The target is a DUF4160 domain-containing protein from Rhodospirillales.

Target sequence: MRNTPQPIGLGPHLTGLPGVIWLRRGGSDEPVVIAVTPSMRPEPNRMTTLMLEPLVMQISGGLYQDEFTKVSSWIMANRDLIDLVWEGEIKTLEEASSRVRKAPAPGWR

Starting nanobody, numbered sequentially along the chain: EVQLVESGGGLVQAGGSLRLSCAASGFTTGDKPMTWYRQAPGKEREWVAAINPNGDIKYADSVKGRFTISRDNSKNTVYLQMNSLKPEDTAVYYCNVYILVSGFYVKRYWGQGTQVTVSS

Structure prediction before any mutation:
């Protein structure tokens, strides 16, 4: 039986992305993943799941290439936050909000 | 039940070729990302190649141009064609799959592996 803590949903006002990024604590022997949905309601059939190791790649769902590029840039800017949530060091939206960085604008690179 | 069975490994001279197969059961390979990893003695397991459901393919830098991943959906099998083999390619090769379990949650499954030995 799989019981896991409630995922943390980071809305567009926090991330600078058009959808919601979901972060969660990892279980044993799981690859690090995040999810992207169009809204705060986690709808499984409208979810894109991205694996972060060994490379950022979509393992389900269907972000268009430009969307994938924006999410990938956000991941790179926030990898520390994602890992802290995964490891259980950050457990609440309030904690995550204090660390989250908005997606880089084009040209900030 | 998800199962992955690798085959096609063996002993081969440097410069030679081998084709590995990963026969899958319990899921449809065309619907899941499929990945090859390898592990040399005393080393950590390293990623080699991946193929996504939409057909996107990626390779580790160390194998680009020499290895080709492919999928045959009619046989529910993923392949790794390995050309221009080098002694440093010697490893146990593993196929794996990542299966979405419950929305946000993914489980990884491994095969038992197939040994590839490249002699100089």
């Amino acid at each position: 039986m799989r019981n896991t803590p409630q995922p943390i949903g980071l809305g567009p006002h926090l991330t600078g992305l058009p959808g919601v990024i979901w972060l969660r604590r990892g279980g044993s022997d799981e690859p690090v993943v995040i999810a992207v949905t169009p809204s705060m309601r986690p709808e499984p059939n409208r979810m894109t799941t991205l694996m972060l190791e060994p490379l950022v790649m979509q393992i389900s769902g269907g972000l268009y290439q430009d969307e994938f590029t924006k999410v990938s840039s956000w991941i790179m800017a926030n990898r520390d936050l994602i890992d802290l949530v995964w490891e259980g060091e950050i457990k609440t939206l309030e904690e995550a909000s204090s660390r989250v960085r908005k997606a880089p604008a084009p040209g900030w690179r | 039940e998800v199962q992955l069975v690798e085959s096609g490994g063996g002993l081969v001279q440097a410069g030679g070729s081998l084709r590995l197969s990963c026969a899958a059961s319990g899921f449809t390979t065309g619907d899941k990302p499929m990945t090859w990893y390898r592990q040399a003695p005393g080393k950590e397991r390293e990623w080699v190649a991946a193929i996504n459901p939409n057909g996107d393919i990626k390779y580790a830098d160390s194998v680009k141009g020499r290895f080709t991943i492919s999928r045959d959906n009619s046989k529910n099998t993923v392949y790794l064609q390995m050309n221009s083999l080098k002694p440093e390619d010697t490893a146990v090769y593993y196929c794996n799959v990542y299966i979405l379990v419950s929305g946000f949650y993914v489980k990884r499954y491994w095969g038992q592996g197939t040994q590839v030995t490249v002699s100089s």

All structures and binding outcomes below are model predictions, and none has been measured.

## Mutant 1

Y105R and R108M alter CDR3 of the starting binder, where Y105 rests against target R24 and R108 grazes target P31. Predicted binding parallels that of the starting design, which remains the template (the best design so far). R105 forms a salt bridge with target E30 but lies near the like-charged R24, so attraction and repulsion may cancel. M108 packs on P31, while binder L100 loses target T49.

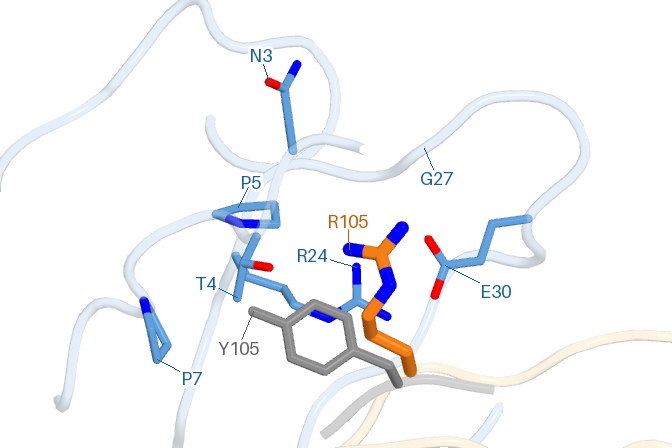
Y105R near target R24 and E30, with the old side chain gray, the new one orange and target residues blue. Dashes in these pictures mark polar contacts in a single prediction; the discussion ignores those that don't recur across predictions.

## Mutant 2

P33L replaces a CDR1 proline that contacts target I59. Relative to the template, it is predicted to favor complex formation, and it is carried forward. L33 keeps I59 and reaches target M51 and M57, suggesting that the longer side chain better covers these hydrophobic strand residues. In CDR2, binder N52 gains a hydrogen bond to the target Q58 backbone, and binder K58 meets M57.

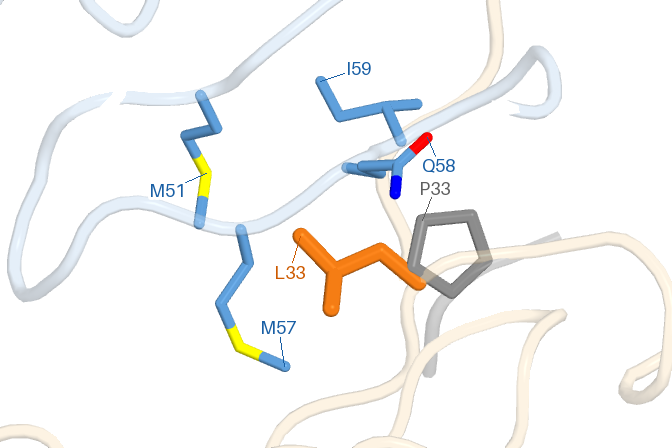
P33L with target M51, M57, Q58 and I59.

## Mutant 3

Y98A, G103E, F104L and R108K all lie in CDR3. Y98 touches target P31 and M51, G103 skims M47, and R108 pairs with D29. F104 occupies a largely hydrophobic pocket formed by target P7, W22, R24, V33, I34, A35, M47 and T49.

The variant should bind less tightly than the template. A98 loses P31, K108 trades the salt bridge for P31, and E103 adds no contact. L104 keeps the backbone hydrogen bond to R24 but releases V33, M47 and T49. Any of these changes could contribute.

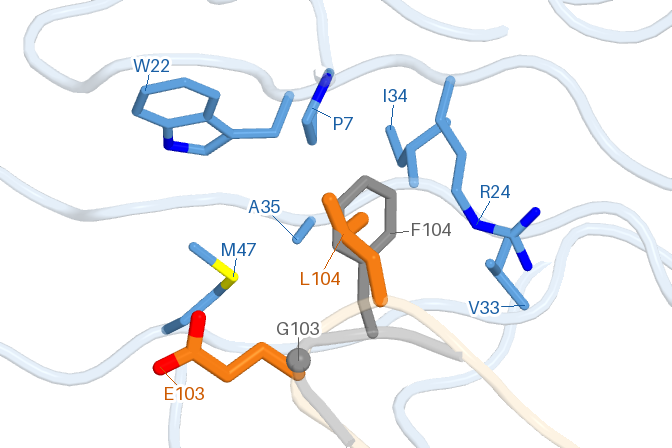
F104L and G103E with target P7, W22, R24, A35 and M47.

## Mutant 4

Y98F, L100R, Y105W and V106S replace residues that contact, respectively, target P31 and M51; T49; R24; and P31, V33 and I59. This mutant is predicted to bind more loosely. R100 hydrogen-bonds to target T49, S60 and the P44 backbone, W105 adds T4 and E30, and F98 exchanges M51 for I59. However, S106 makes no lasting contact, and binder F104 loses part of its pocket. The new interactions apparently cannot repay the lost hydrophobic packing.

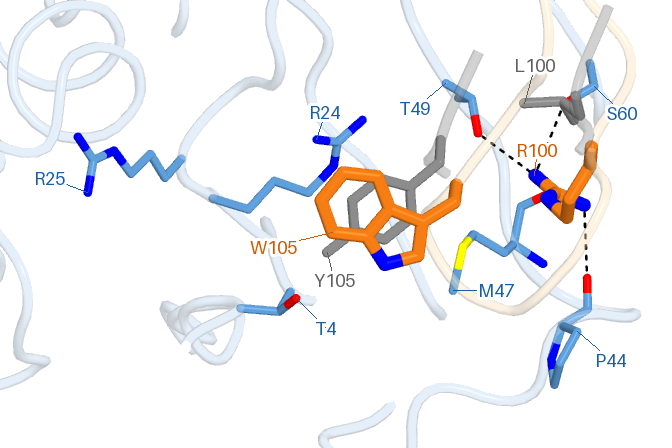
Y105W and L100R with target T4, R24, P44, T49 and S60.

## Mutant 5

Y105M removes the aromatic ring lying against target R24. Predicted binding holds steady, and the template is retained. M105 only brushes target P5, R24 and E30, which suggests that the ring contributes little.

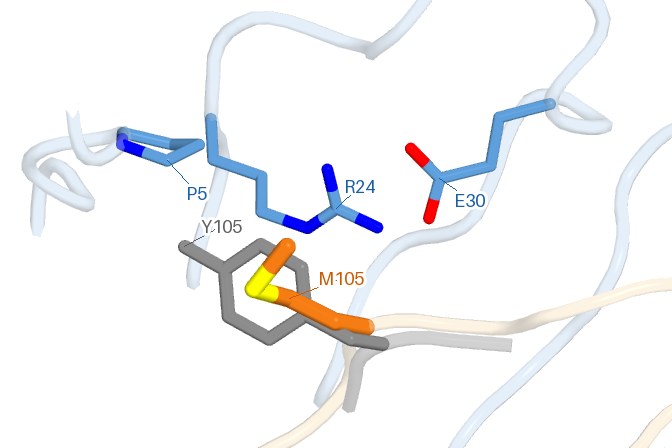
Y105M with target P5, R24 and E30.

## Mutant 6

N52P, P53R and D56E in CDR2 accompany L100S in CDR3. N52 contacts target M57 and the Q58 backbone, P53 sits on I59, D56 grazes M57, and L100 rests on T49. The variant underperforms the template in predicted binding. None of the new CDR2 side chains engages the target consistently, S100 hardly reaches T49, and binder L33 loses M51. Weakened coverage of the target strand from M57 to S60 is a plausible cause.

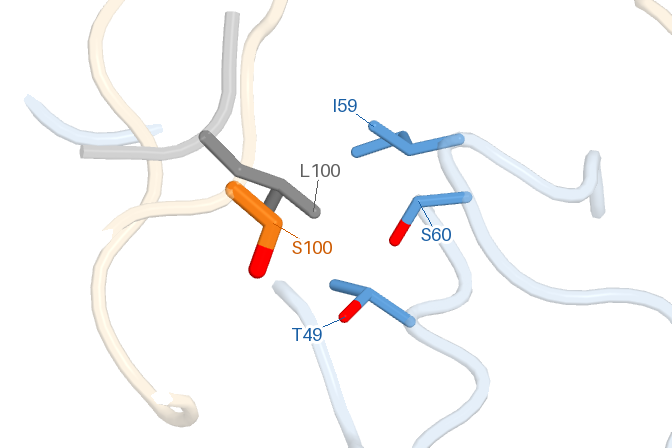
L100S with target T49, I59 and S60.

## Mutant 7

V106I adds a carbon to a side chain contacting target P31, V33 and I59. In the prediction, complex formation seems unaffected, so valine stays. I106 keeps P31 and I59 but not V33; a slightly larger branched hydrophobe appears to fit without benefit.

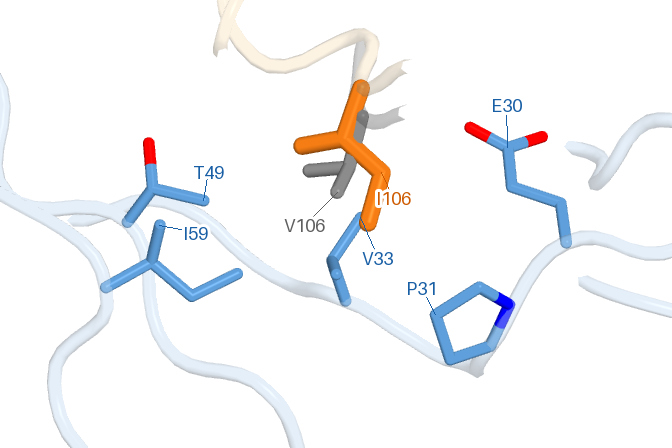
V106I with target P31, V33 and I59.

## Mutant 8

N52S shortens the residue that packs on target M57 and bonds to the Q58 backbone, while G103S adds a side chain near target M47. The variant should bind less tightly than the template. S52 is probably too short to hold either partner. S103 gains nothing, and binder F104 loses target V33, I34 and T49, so either loop could be responsible.

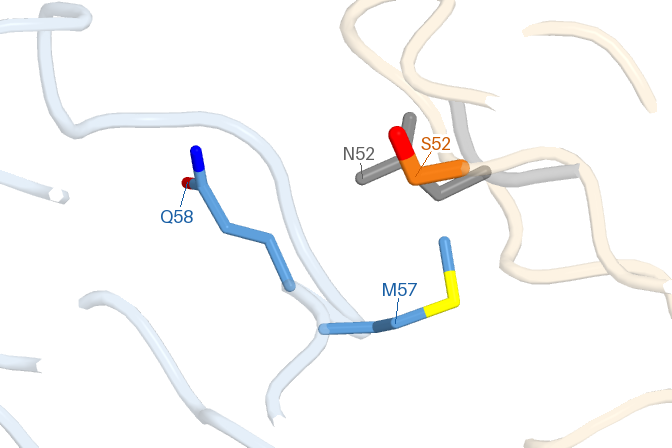
N52S with target M57 and Q58.

## Mutant 9

F104H, Y105R, V106Y and R108H change the pocket residue and the CDR3 positions facing target R24, the P31/V33/I59 patch and D29. This mutant is predicted to bind far more loosely, in a shifted pose. H104 leaves the pocket and merely grazes R24, and H108 disengages. R105 pairs with target E30, while Y106 packs on T49 and I59 and bonds to E30 through its backbone. Histidine may be too polar for the pocket, although the bulk of Y106 could also displace the loop.

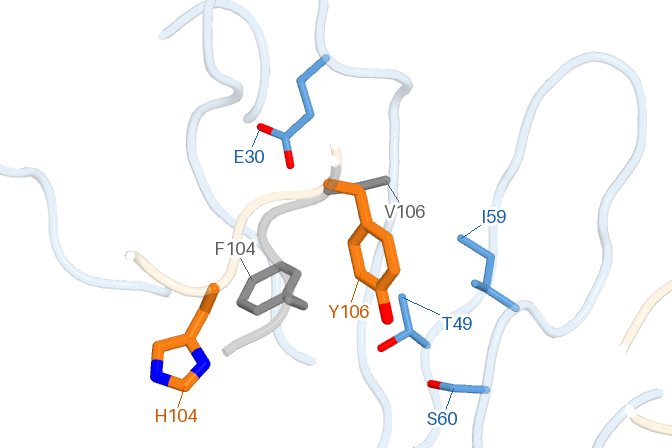
F104H and V106Y with target E30, T49, I59 and S60, the old binder being laid onto the new pose.

## Mutant 10

N52L and P53H replace the CDR2 residues contacting target M57 and Q58, and target I59, respectively. Predicted binding improves, and the mutant becomes the template. L52 gives up the hydrogen bond but offers M57 a nonpolar partner, though binder L33 loses that methionine. H53 lies along target Q58, I59 and S60 and hydrogen-bonds to the Q58 and G61 backbones. Either substitution could account for the gain.

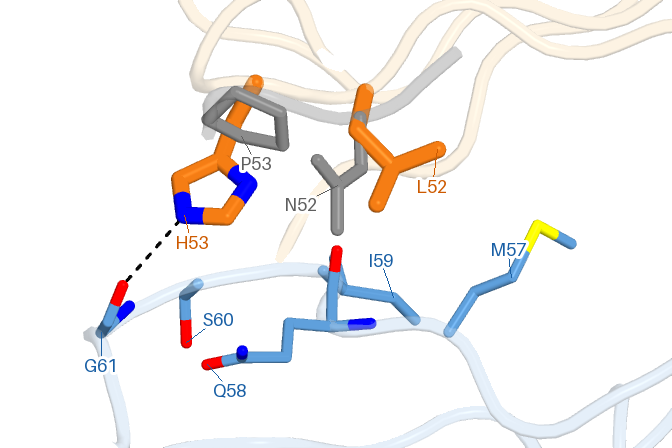
P53H and N52L with target M57, Q58, I59, S60 and G61.

## Mutant 11

L52F, Y98F, L100V and G103L alter residues that touch, respectively, target M57; P31 and M51; T49 and S60; and, faintly, M47 and T49. Predicted binding falls far below that of the template. F52 adds target Q58, F98 adds I59, and L103 reaches P42, P44 and M47. Meanwhile V100 loses T49, binder H53 loses Q58, and binder L33 loses M51. The added bulk may unsettle established contacts, but the contacts do not readily explain so large a drop.

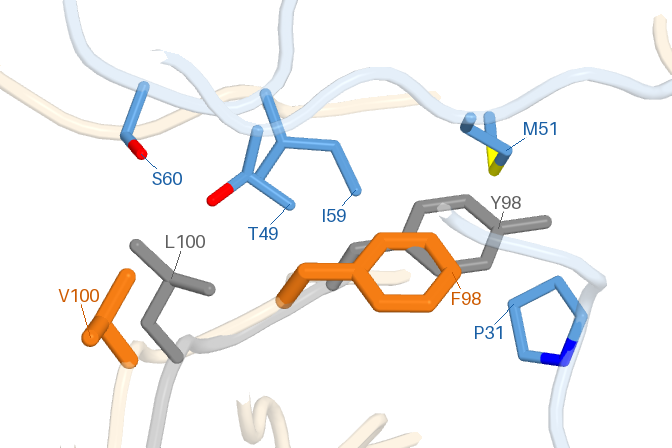
Y98F and L100V with target P31, T49, M51, I59 and S60.

## Mutant 12

F104I changes the pocket residue, and R108G removes a salt bridge and a hydrogen bond to target D29. Relative to the template, the pair is predicted to strongly disfavor complex formation. I104 keeps its backbone bond to target R24 but loses W22, I34 and T49, and G108 makes no stable contact. Branching close to the backbone may keep isoleucine from filling the pocket, and glycine may loosen the loop.

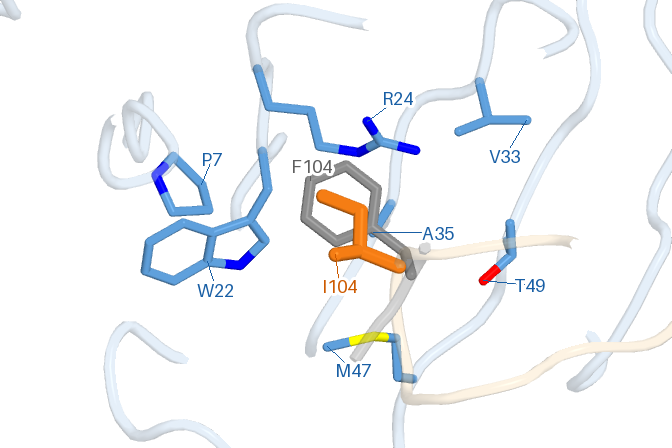
F104I with target P7, W22, R24, A35 and M47.

## Mutant 13

G103W replaces the glycine skimming target M47 and T49, and V106K the valine on target V33 and I59. The variant should bind much less tightly than the template. W103 reaches target W22, P42 and P44, and K106 lies on T49 and I59, but binder L100 and F104 both lose T49. The large ring probably shifts the loop, and lysine brings a charge to a mostly nonpolar surface.

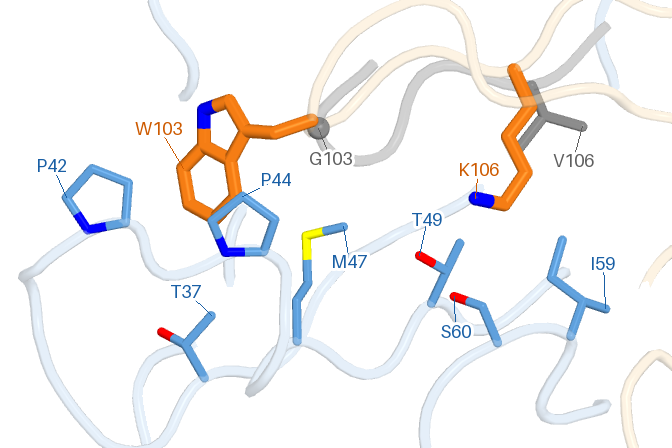
V106K and G103W with target P42, P44, T49 and I59.

## Mutant 14

H53I, G103N, F104M and Y105M replace the histidine bonded to the target Q58 and G61 backbones, the glycine near M47, the pocket residue, and the tyrosine contacting T4, P5 and R24. This mutant is predicted to bind more loosely. I53 packs without hydrogen bonds, N103 meets M47, and M105 makes only glancing contact. M104 gains target L23 but loses P7, M47 and T49, and binder R108 loses its salt bridge. Y105M alone was neutral on an earlier template, so the other substitutions are likelier causes.

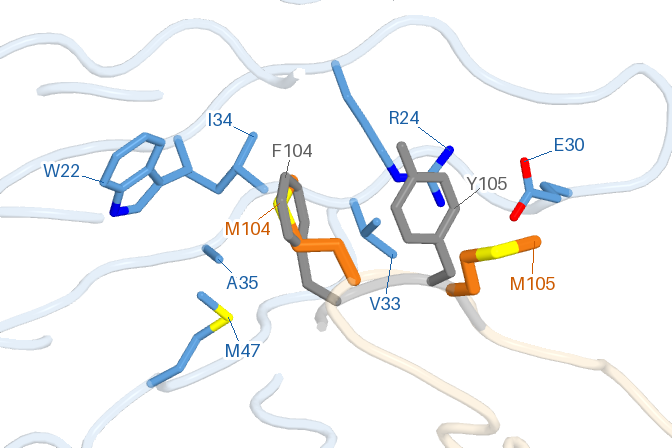
F104M and Y105M with target W22, R24, E30, I34 and A35.

## Mutant 15

H53P restores the original proline in place of the backbone-bonding histidine. It is combined with Y98R, F104L and R108E, at positions contacting target P31 and M51, the pocket, and D29. Predicted binding improves, and the mutant becomes the template.

R98 preserves the tyrosine's packing and adds a hydrogen bond to the target E53 backbone. L104 holds target P7, W22, R24, I34 and A35, E108 rests on P31, and P53 keeps only I59. Binder G103 gains a backbone hydrogen bond to target T49, V106 reaches M51, and L33 regains M57. CDR3 may simply be better seated, though no substitution is isolated. Evidently leucine can serve at 104, and neither H53 nor the D29 salt bridge is essential.

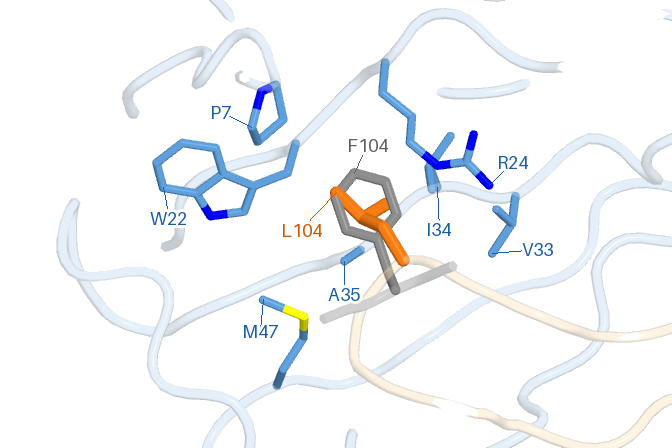
F104L with target P7, W22, R24, I34 and A35.

## Mutant 16

L100F, G103S, L104Y and Y105W enlarge the residues that pack on target T49, bond to T49, fill the pocket and touch R24, respectively. The variant greatly underperforms the template in predicted binding. The model cannot place it reliably on the target, so no new contacts can be assigned. Crowding of the CDR3 tip is one possible explanation.

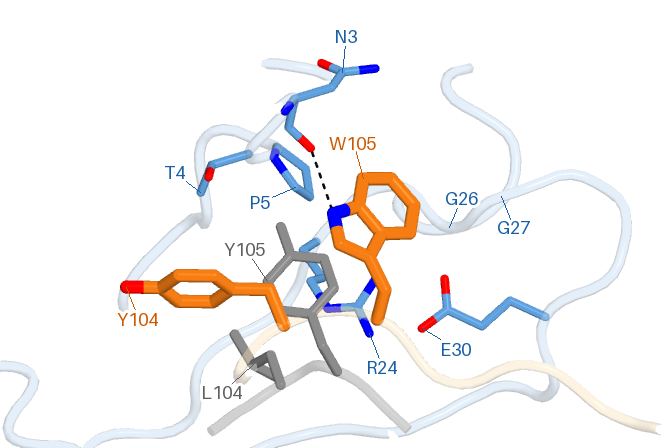
L104Y and Y105W with target T4, P5, R24 and E30.

## Mutant 17

P53I, R98A, L104D and Y105D replace residues contacting, respectively, target I59; P31, M51 and E53; the pocket; and R24. Relative to the template, they are predicted to strongly disfavor complex formation. I53 adds target Q58 and S60, whereas A98 retains only M51. D104 forms a salt bridge with R24 but abandons P7, W22, I34 and A35, and D105 approaches the like-charged E30. The ion pair probably cannot offset an emptied pocket and nearby repulsion.

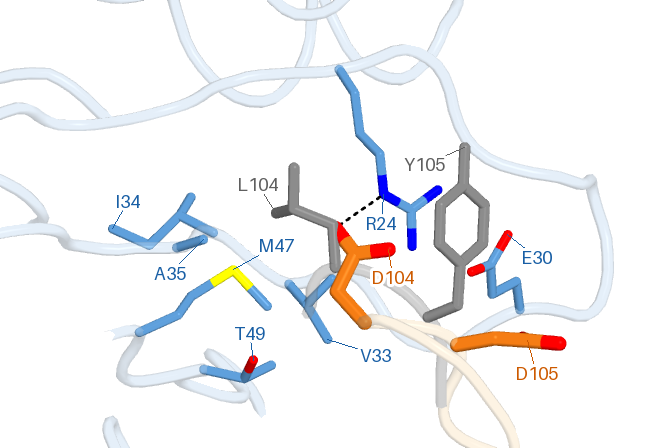
L104D and Y105D with target R24, E30, A35 and T49.

## Final design and target preferences

Mutant 15 is the best design overall. It differs from the start by P33L, N52L, Y98R, F104L and R108E, and is predicted to bind far better, with a confidently modelled interface.

Final sequence: EVQLVESGGGLVQAGGSLRLSCAASGFTTGDKLMTWYRQAPGKEREWVAAILPNGDIKYADSVKGRFTISRDNSKNTVYLQMNSLKPEDTAVYYCNVRILVSGLYVKEYWGQGTQVTVSS

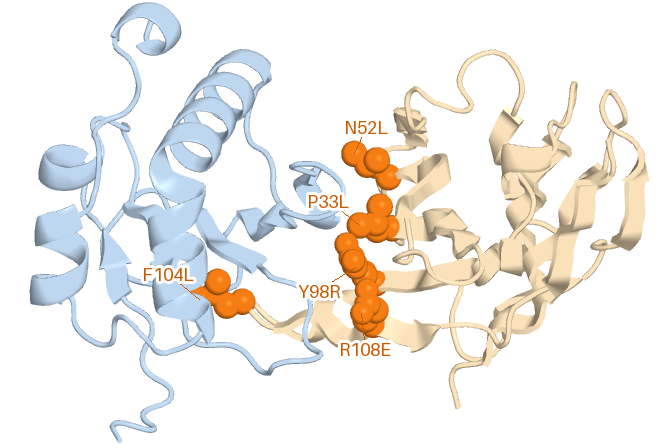
The final complex, with the target pale blue, the binder pale orange and side chains that differ from the start as orange spheres.

The predictions favor a mostly hydrophobic interface. Binder position 104 appears to anchor it, with leucine or phenylalanine in the pocket around target P7, W22, I34 and A35 and a backbone hydrogen bond to R24. Binder L33, L52, P53 and V106 cover target M51, M57 and I59, with leucine at 33 the only gain shown in isolation and isoleucine tolerated at 106. Binder L100 rests on target T49, while W47 and K58, never varied, cover target L55.

Position 98 seems to need a long side chain across target P31 and M51, and arginine there also reaches the E53 backbone. Glycine is the safest choice at binder 103, since every mutant replacing it fared worse, albeit alongside other changes. Positions 105 and 108 are more permissive. The predictions argue against polar or charged residues at 104 and 106, shortening L100, crowding the CDR3 tip, and trading hydrophobic packing for salt bridges.